The target is UPF0235 protein GX298_08445, from Planctomycetota.

Target sequence: MSKRADKTADTSEVSPVPFARFTVKVVPGSSRTQCCGVHDGMMRIRLAAPPEKGKANKALIAYLAGLLSVKKNAVRILSGQAAPIKQIVVEGLDDATVTACLDRATS

Starting nanobody, numbered sequentially along its chain: QVQLVESGGGLVQAGGSLRLSCAASGSISSFLLIGWYRQAPGKQRELVAAITFIGTIKYADSVKGRFTLSRDNAKNTVYLQMNSLKPEDTAVYYCNVRGNRQYWGQGTQVTVSS

Predicted starting complex, target first:
Amino acid sequence: MSKRADKTADTSEVSPVPFARFTVKVVPGSSRTQCCGVHDGMMRIRLAAPPEKGKANKALIAYLAGLLSVKKNAVRILSGQAAPIKQIVVEGLDDATVTACLDRATS
Amino acid sequence: QVQLVESGGGLVQAGGSLRLSCAASGSISSFLLIGWYRQAPGKQRELVAAITFIGTIKYADSVKGRFTLSRDNAKNTVYLQMNSLKPEDTAVYYCNVRGNRQYWGQGTQVTVSS
Repeated sequence: MSKRADKTADTSEVSPVPFARFTVKVVPGSSRTQCCGVHDGMMRIRLAAPPEKGKANKALIAYLAGLLSVKKNAVRILSGQAAPIKQIVVEGLDDATVTACLDRATS
Repeated sequence: QVQLVESGGGLVQAGGSLRLSCAASGSISSFLLIGWYRQAPGKQRELVAAITFIGTIKYADSVKGRFTLSRDNAKNTVYLQMNSLKPEDTAVYYCNVRGNRQYWGQGTQVTVSS
């Protein structure tokens, strides 16, 4: 155990800046943008945006930034830029805070 | 996989300066965070300095005002300028990147003699 089985002793395992990560599944062509609940570990988001990938991704980032009360540059699509399933990262929040915000936004 | 290569370590007298470099095999703009940690014998590895994808820089309190982190996205390299070195700065210094996974360089020895 070097021996800190109950907590991380090596500070290199803890990020010096908080990041939250979560997965979304985007469904384009909706009349309004909304969180639709978690399914298979992913938040489903209906996105009211043109189908062009750059426009949809920009709209998603703007929606999430507004929902989470962060600047747009703090929200990044880590992977899945060209796919409906996307990994999202947000600087300045932890996972629990994001989960709470997304739960409140679910219609 | 990301490969990280550190350079610039060595032996220096107290009060001296060194500049560490960390060259990455992938684009450093694709990572959430990149920076430097250090580990002295018998101690835990600790943060020295890190920069995030939005440009937030964090320094350990023990190095503020003496060390400066910078990056060159065109060269996929981060630098740690270490001034006013003290014997307490003696450690192996590791480049670290975080994205989907965490990656470490092999480390470079910095030894500060009195």

Every structure and effect described here is a prediction, and none rests on a binding measurement.

The first design makes the replacement N100->Y in the binder's CDR3, where the asparagine rests against L78 on a target strand. One would expect this variant to bind more weakly than the starting nanobody. The tyrosine only grazes the target's L78 and Q87, so its ring seems to find no snug seat. A new salt bridge from binder R98 to target D10 does not compensate, and the starting nanobody remains the current lead.

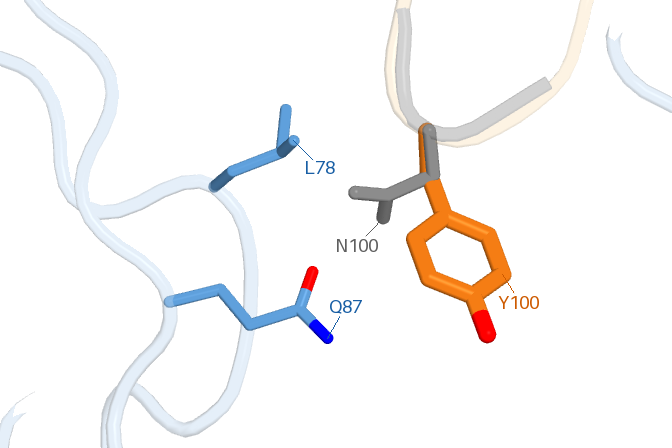
N100->Y near target L78 and Q87, with the old binder laid onto the new pose, the old side chain gray, the new one orange and target residues blue. Throughout, dashed lines are the polar contacts of just the one model drawn; a bond that most other predictions lack is treated as absent in the text.

N100->I exchanges the same asparagine, with its contact to target L78, for a branched hydrocarbon. Grafting it onto the current lead is predicted to loosen the grip on the target. The isoleucine still packs against L78, and binder L32 now reaches that leucine too, so the contacts do not explain the decline.

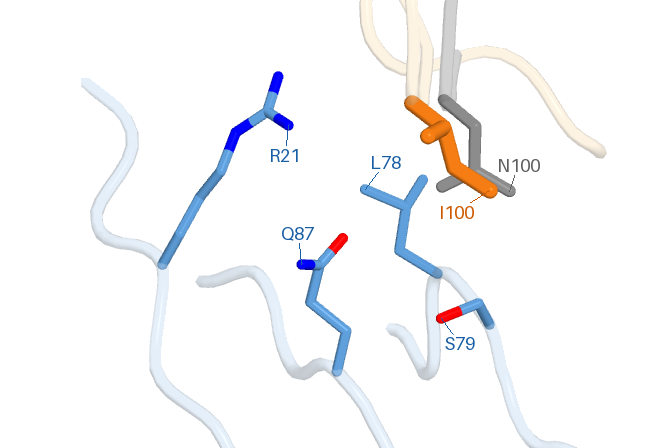
N100->I with target R21, L78, S79 and Q87.

In CDR2, T52->S removes a methyl group from a threonine that lies against target V17, F19 and E91 and hydrogen bonds to E91. The variant is computed to be affinity-enhancing. Serine keeps the hydrogen bond and the V17 contact while giving up the other packing, and binder L32 gains a contact with target L78. The hydroxyl is probably the useful part, with the methyl crowding a tight site. This design becomes the current lead.

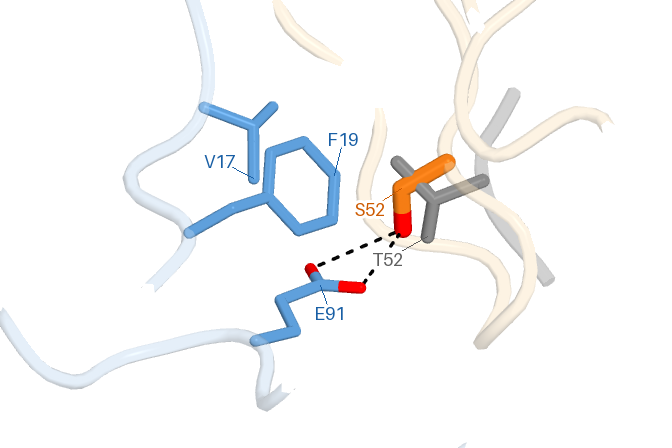
T52->S with target V17, F19 and E91.

Next door, F53->L replaces a ring that touches F19, R76 and E91 on the target's strands and A74 in a helix. As modeled, the change appears to impair binding. Leucine holds on to R76 alone, which suggests that being hydrophobic is not enough and that spanning this patch takes the breadth of a ring.

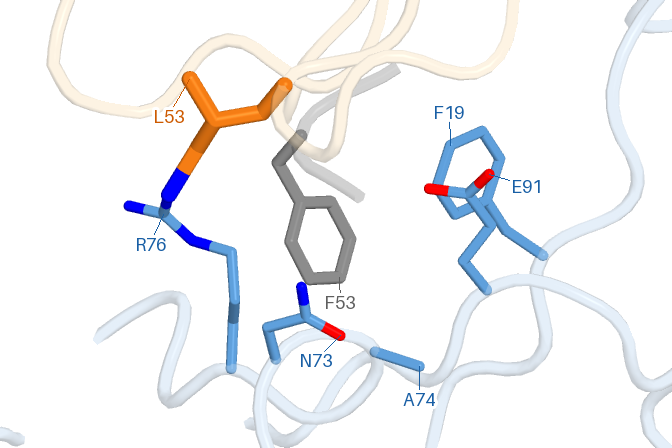
F53->L with target F19, N73, A74, R76 and E91.

K58->N shortens a CDR2 lysine that lies against P16 in the loop near the target's N-terminus. One would expect weaker binding than with the current lead. Asparagine still meets P16, but binder S52 loses target V17 and binder W104 loses target S12, even as binder Y37 gains a hydrogen bond to the target's V14 backbone. The longer side chain may help settle this loop against the nanobody.

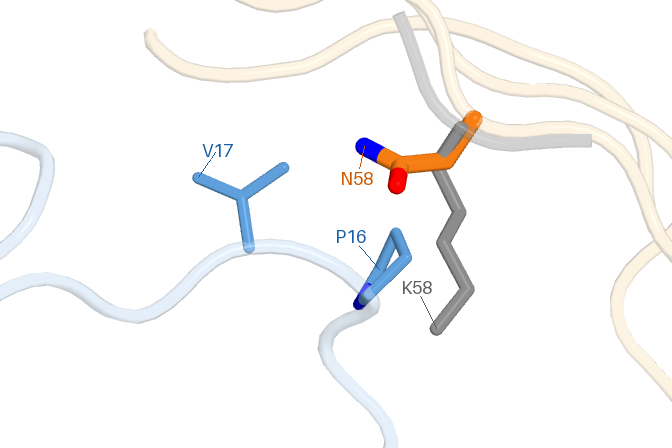
K58->N with target P16 and V17.

N100->K puts a positive charge in place of the CDR3 asparagine that contacts target L78. Grafted onto the current lead, it greatly loosens the predicted grip. No reliable pose emerges, so there are no new contacts to interpret. Repulsion from the target's nearby R21 is one possible cause.

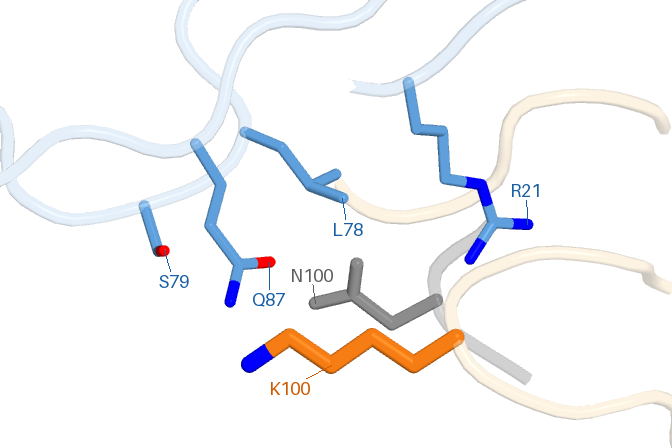
N100->K with target R21, L78, S79 and Q87.

In CDR1, S30->Y enlarges a serine whose side chain only brushes target R76 and L78. The prediction classes this variant as affinity-preserving. The tyrosine settles against L78, but the pose shifts. Binder I54 and K58 pick up target A74 and V17, respectively, while binder L32, S52 and F53 each give up a contact. Gains and losses seem to cancel, and the current lead stays.

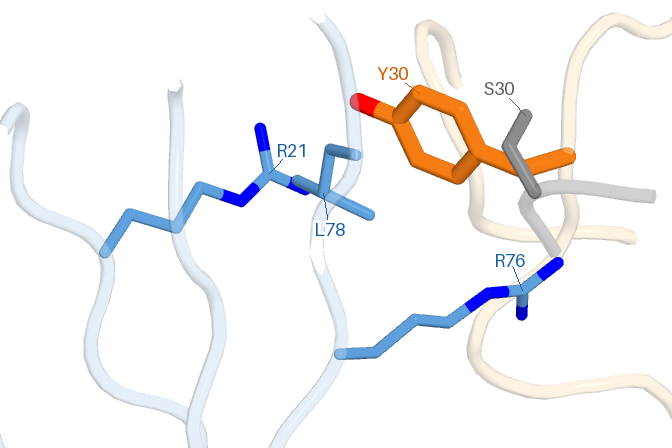
S30->Y with target R21, R76 and L78.

A50->K introduces a long, charged side chain in CDR2, where alanine makes only glancing contact with target P16. In the model, it appears to impair binding severely. The complex has no dependable pose. Since binder L33, L47 and K58 already surround that proline, there may be little room for a lysine or for the water its charge needs.

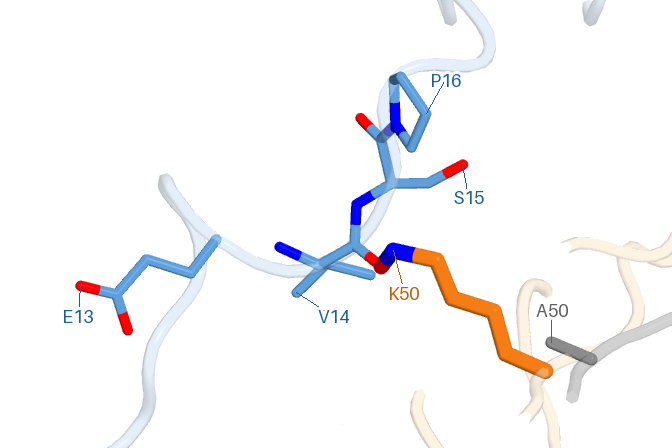
A50->K with target E13, V14, S15 and P16.

F31->I alters a CDR1 residue that hydrogen bonds to target R76 through its backbone. One would expect this variant to bind about as tightly as the current lead. Isoleucine makes the same bond, so the ring seems dispensable, and contacts lost at binder N100 and W104 carry no evident cost. The replacement is not carried forward.

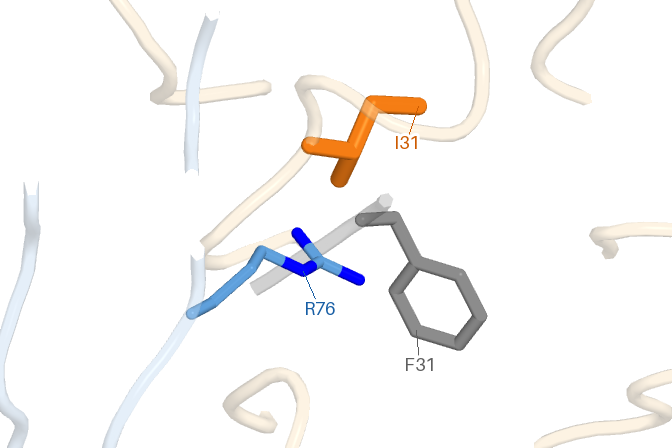
F31->I with target R76.

F53->R swaps the CDR2 ring that spans target F19, A74, R76 and E91 for a cation. Grafting it onto the current lead is predicted to weaken the grip sharply. Although the acidic E91 is nearby, the arginine ends up against R76, placing two positive charges together. Repulsion probably compounds the loss of the ring's broad packing.

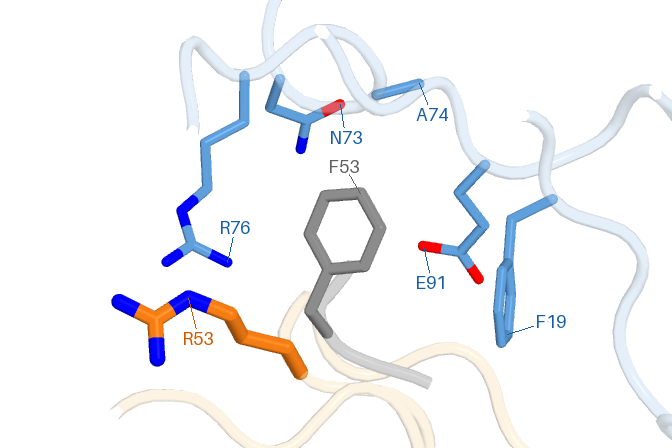
F53->R with target F19, N73, A74, R76 and E91.

In CDR3, Q102->H replaces a glutamine that skims S12 and E13 of the target's loop. The variant is computed to be affinity-lowering. Histidine packs against E13, but binder W104 loses target S12 and binder S52 loses target V17. The stiffer side chain may gain its contact by disturbing how the rest of the loop lies.

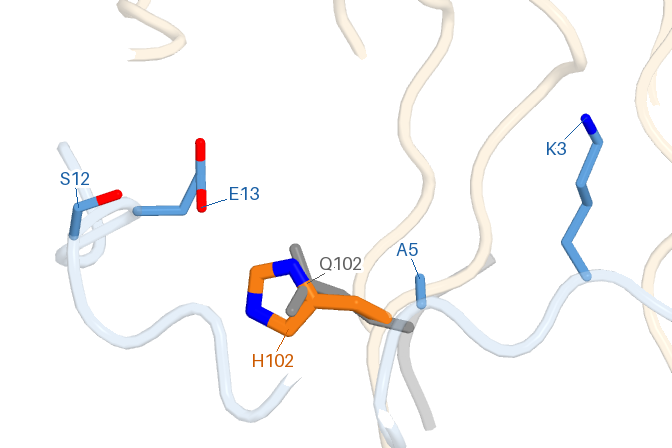
Q102->H with target K3, A5, S12 and E13.

L33->F enlarges a CDR1 leucine that sits against target P16 and V17. This replacement is modeled as strongly impairing binding. The ring reaches target S15, P16, V17 and F19, yet binder L47, S52 and F53 lose their hold on P16, V17 and F19, respectively. It appears to act as a wedge, collecting contacts at the expense of its neighbors.

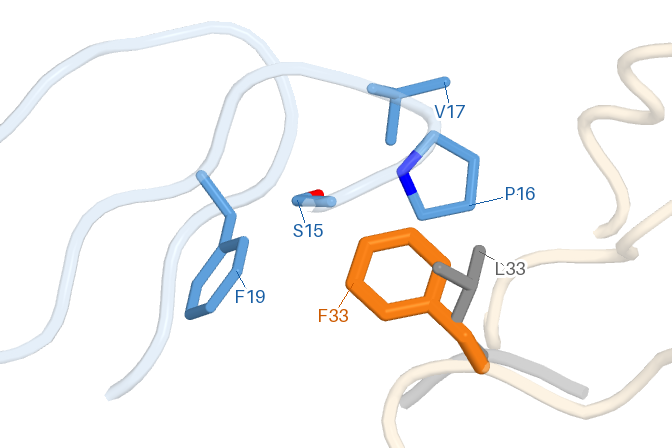
L33->F with target S15, P16, V17 and F19.

G99->L adds a side chain to a CDR3 glycine whose backbone hydrogen bonds to target R21. One would expect this variant to bind more tightly than the current lead. The bond persists, the leucine makes no steady new contact, and binder N100 lets go of target L78, so the contacts do not account for the gain. Replacing a flexible glycine may steady CDR3 in its bound shape. This design, which also carries T52->S, becomes the current lead.

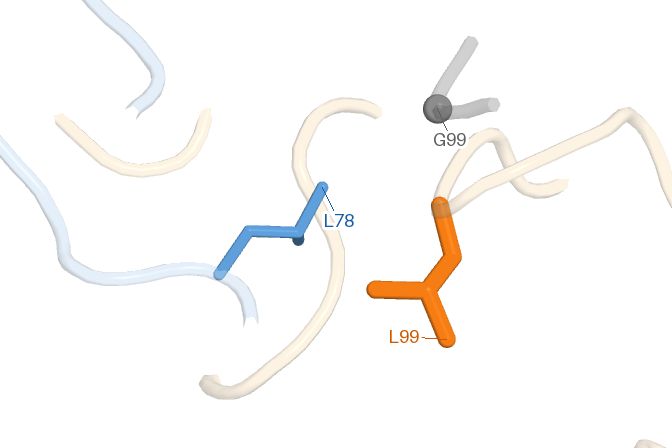
G99->L with target L78.

F53->L now returns alongside binder L99, again removing the ring that contacts target F19, A74, R76 and E91. Grafted onto the current lead, it loosens the predicted grip a great deal. Leucine once more keeps only R76, and binder S30 also loses its backbone hydrogen bond to that arginine. The ring may therefore help position CDR1 as well as cover its own patch.

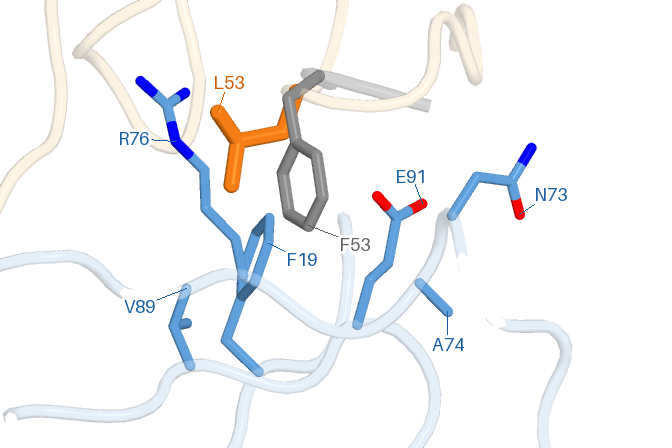
F53->L with target F19, N73, A74, R76, V89 and E91.

N100->Y is also revisited, in a CDR3 where the asparagine no longer has a steady partner on the target. Here the variant is predicted to be affinity-preserving. The tyrosine lies against target L78 and hydrogen bonds to target S79, without net benefit. The same replacement was unfavorable in the starting nanobody, so its effect seems to depend on the surrounding sequence, perhaps on the adjacent L99. The current lead is retained.

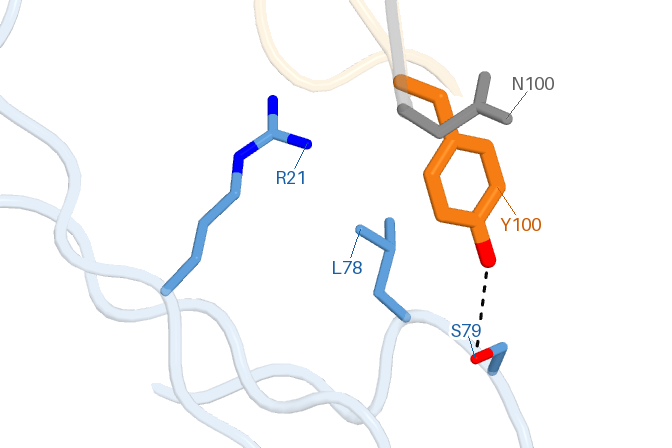
N100->Y with target R21, L78 and S79.

L33->V shrinks the CDR1 leucine, which in the current lead touches target P16, V17 and F19. The modeled effect is to impair binding. Valine keeps P16 and F19 but falls short of V17, and binder A50 takes over from binder K58 against P16. Taken with the phenylalanine result, this suggests a hydrophobic site sized for leucine.

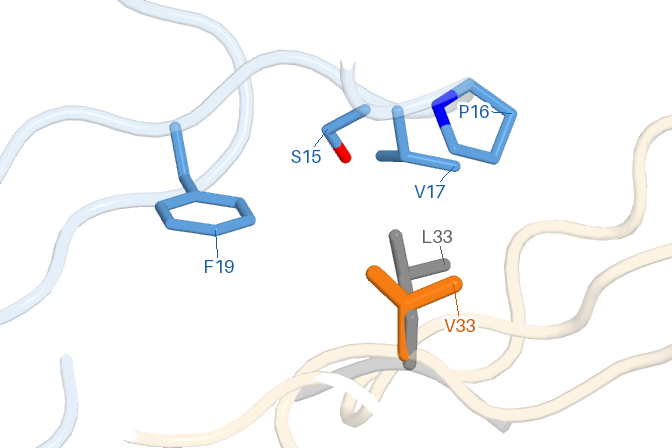
L33->V with target S15, P16, V17 and F19.

S52->K replaces the CDR2 serine that hydrogen bonds to target E91. One would expect this variant to bind far more weakly than the current lead. A salt bridge to E91 is conceivable on paper, but the prediction yields no trustworthy pose. A site that prefers serine to threonine is probably too cramped for lysine.

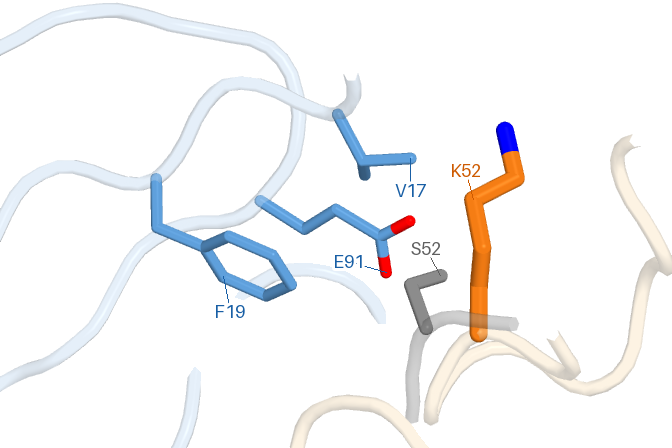
S52->K with target V17, F19 and E91.

The best design overall is T52->S/G99->L. It is predicted to bind much better than the starting nanobody, with moderate confidence in its modeled interface.

Its sequence is: QVQLVESGGGLVQAGGSLRLSCAASGSISSFLLIGWYRQAPGKQRELVAAISFIGTIKYADSVKGRFTLSRDNAKNTVYLQMNSLKPEDTAVYYCNVRLNRQYWGQGTQVTVSS

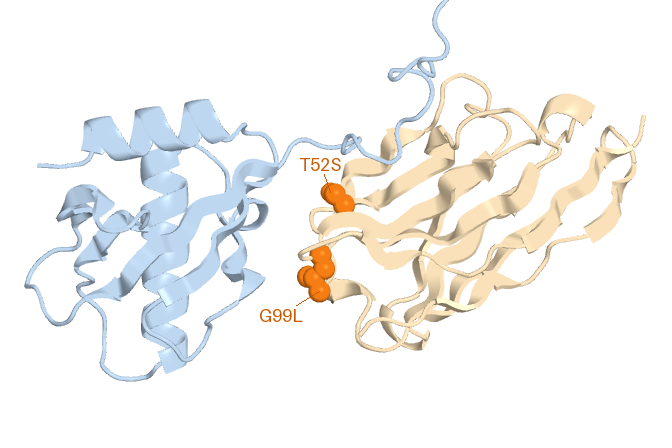
The whole final complex, with the target pale blue, the binder pale orange and the side chains that differ from the start as orange spheres.

The predictions favor a binder that fits closely against both the target's strands and the loop running from its S12 to V17. On the strands, they favor a broad aromatic ring at binder position 53 to cover target F19, R76 and E91 along with the helical A74, and a small hydroxyl side chain at binder position 52 to bond with E91. Binder T56 also bonds to E91, binder I54 lies against target N73 and E91, and binder L32 covers target F19 and V89, though these were not varied. Target R76 and R21 are held by backbone hydrogen bonds from CDR1 and from binder position 99, where leucine is preferred to glycine.

Along the target's loop, the predictions favor a mid-sized aliphatic residue at binder position 33, with leucine ahead of both valine and phenylalanine. They also favor keeping the binder's small A50 and long K58 near target P16, and its Q102 near target S12, where binder Y37, R98 and W104 add support. Binder positions 30 and 31 tolerate the replacements tried, while none at position 100 improves on asparagine. The changes to avoid are positive side chains at binder positions 50, 52, 53 and 100, loss of the ring at 53, and bulk that wins contacts by displacing its neighbors.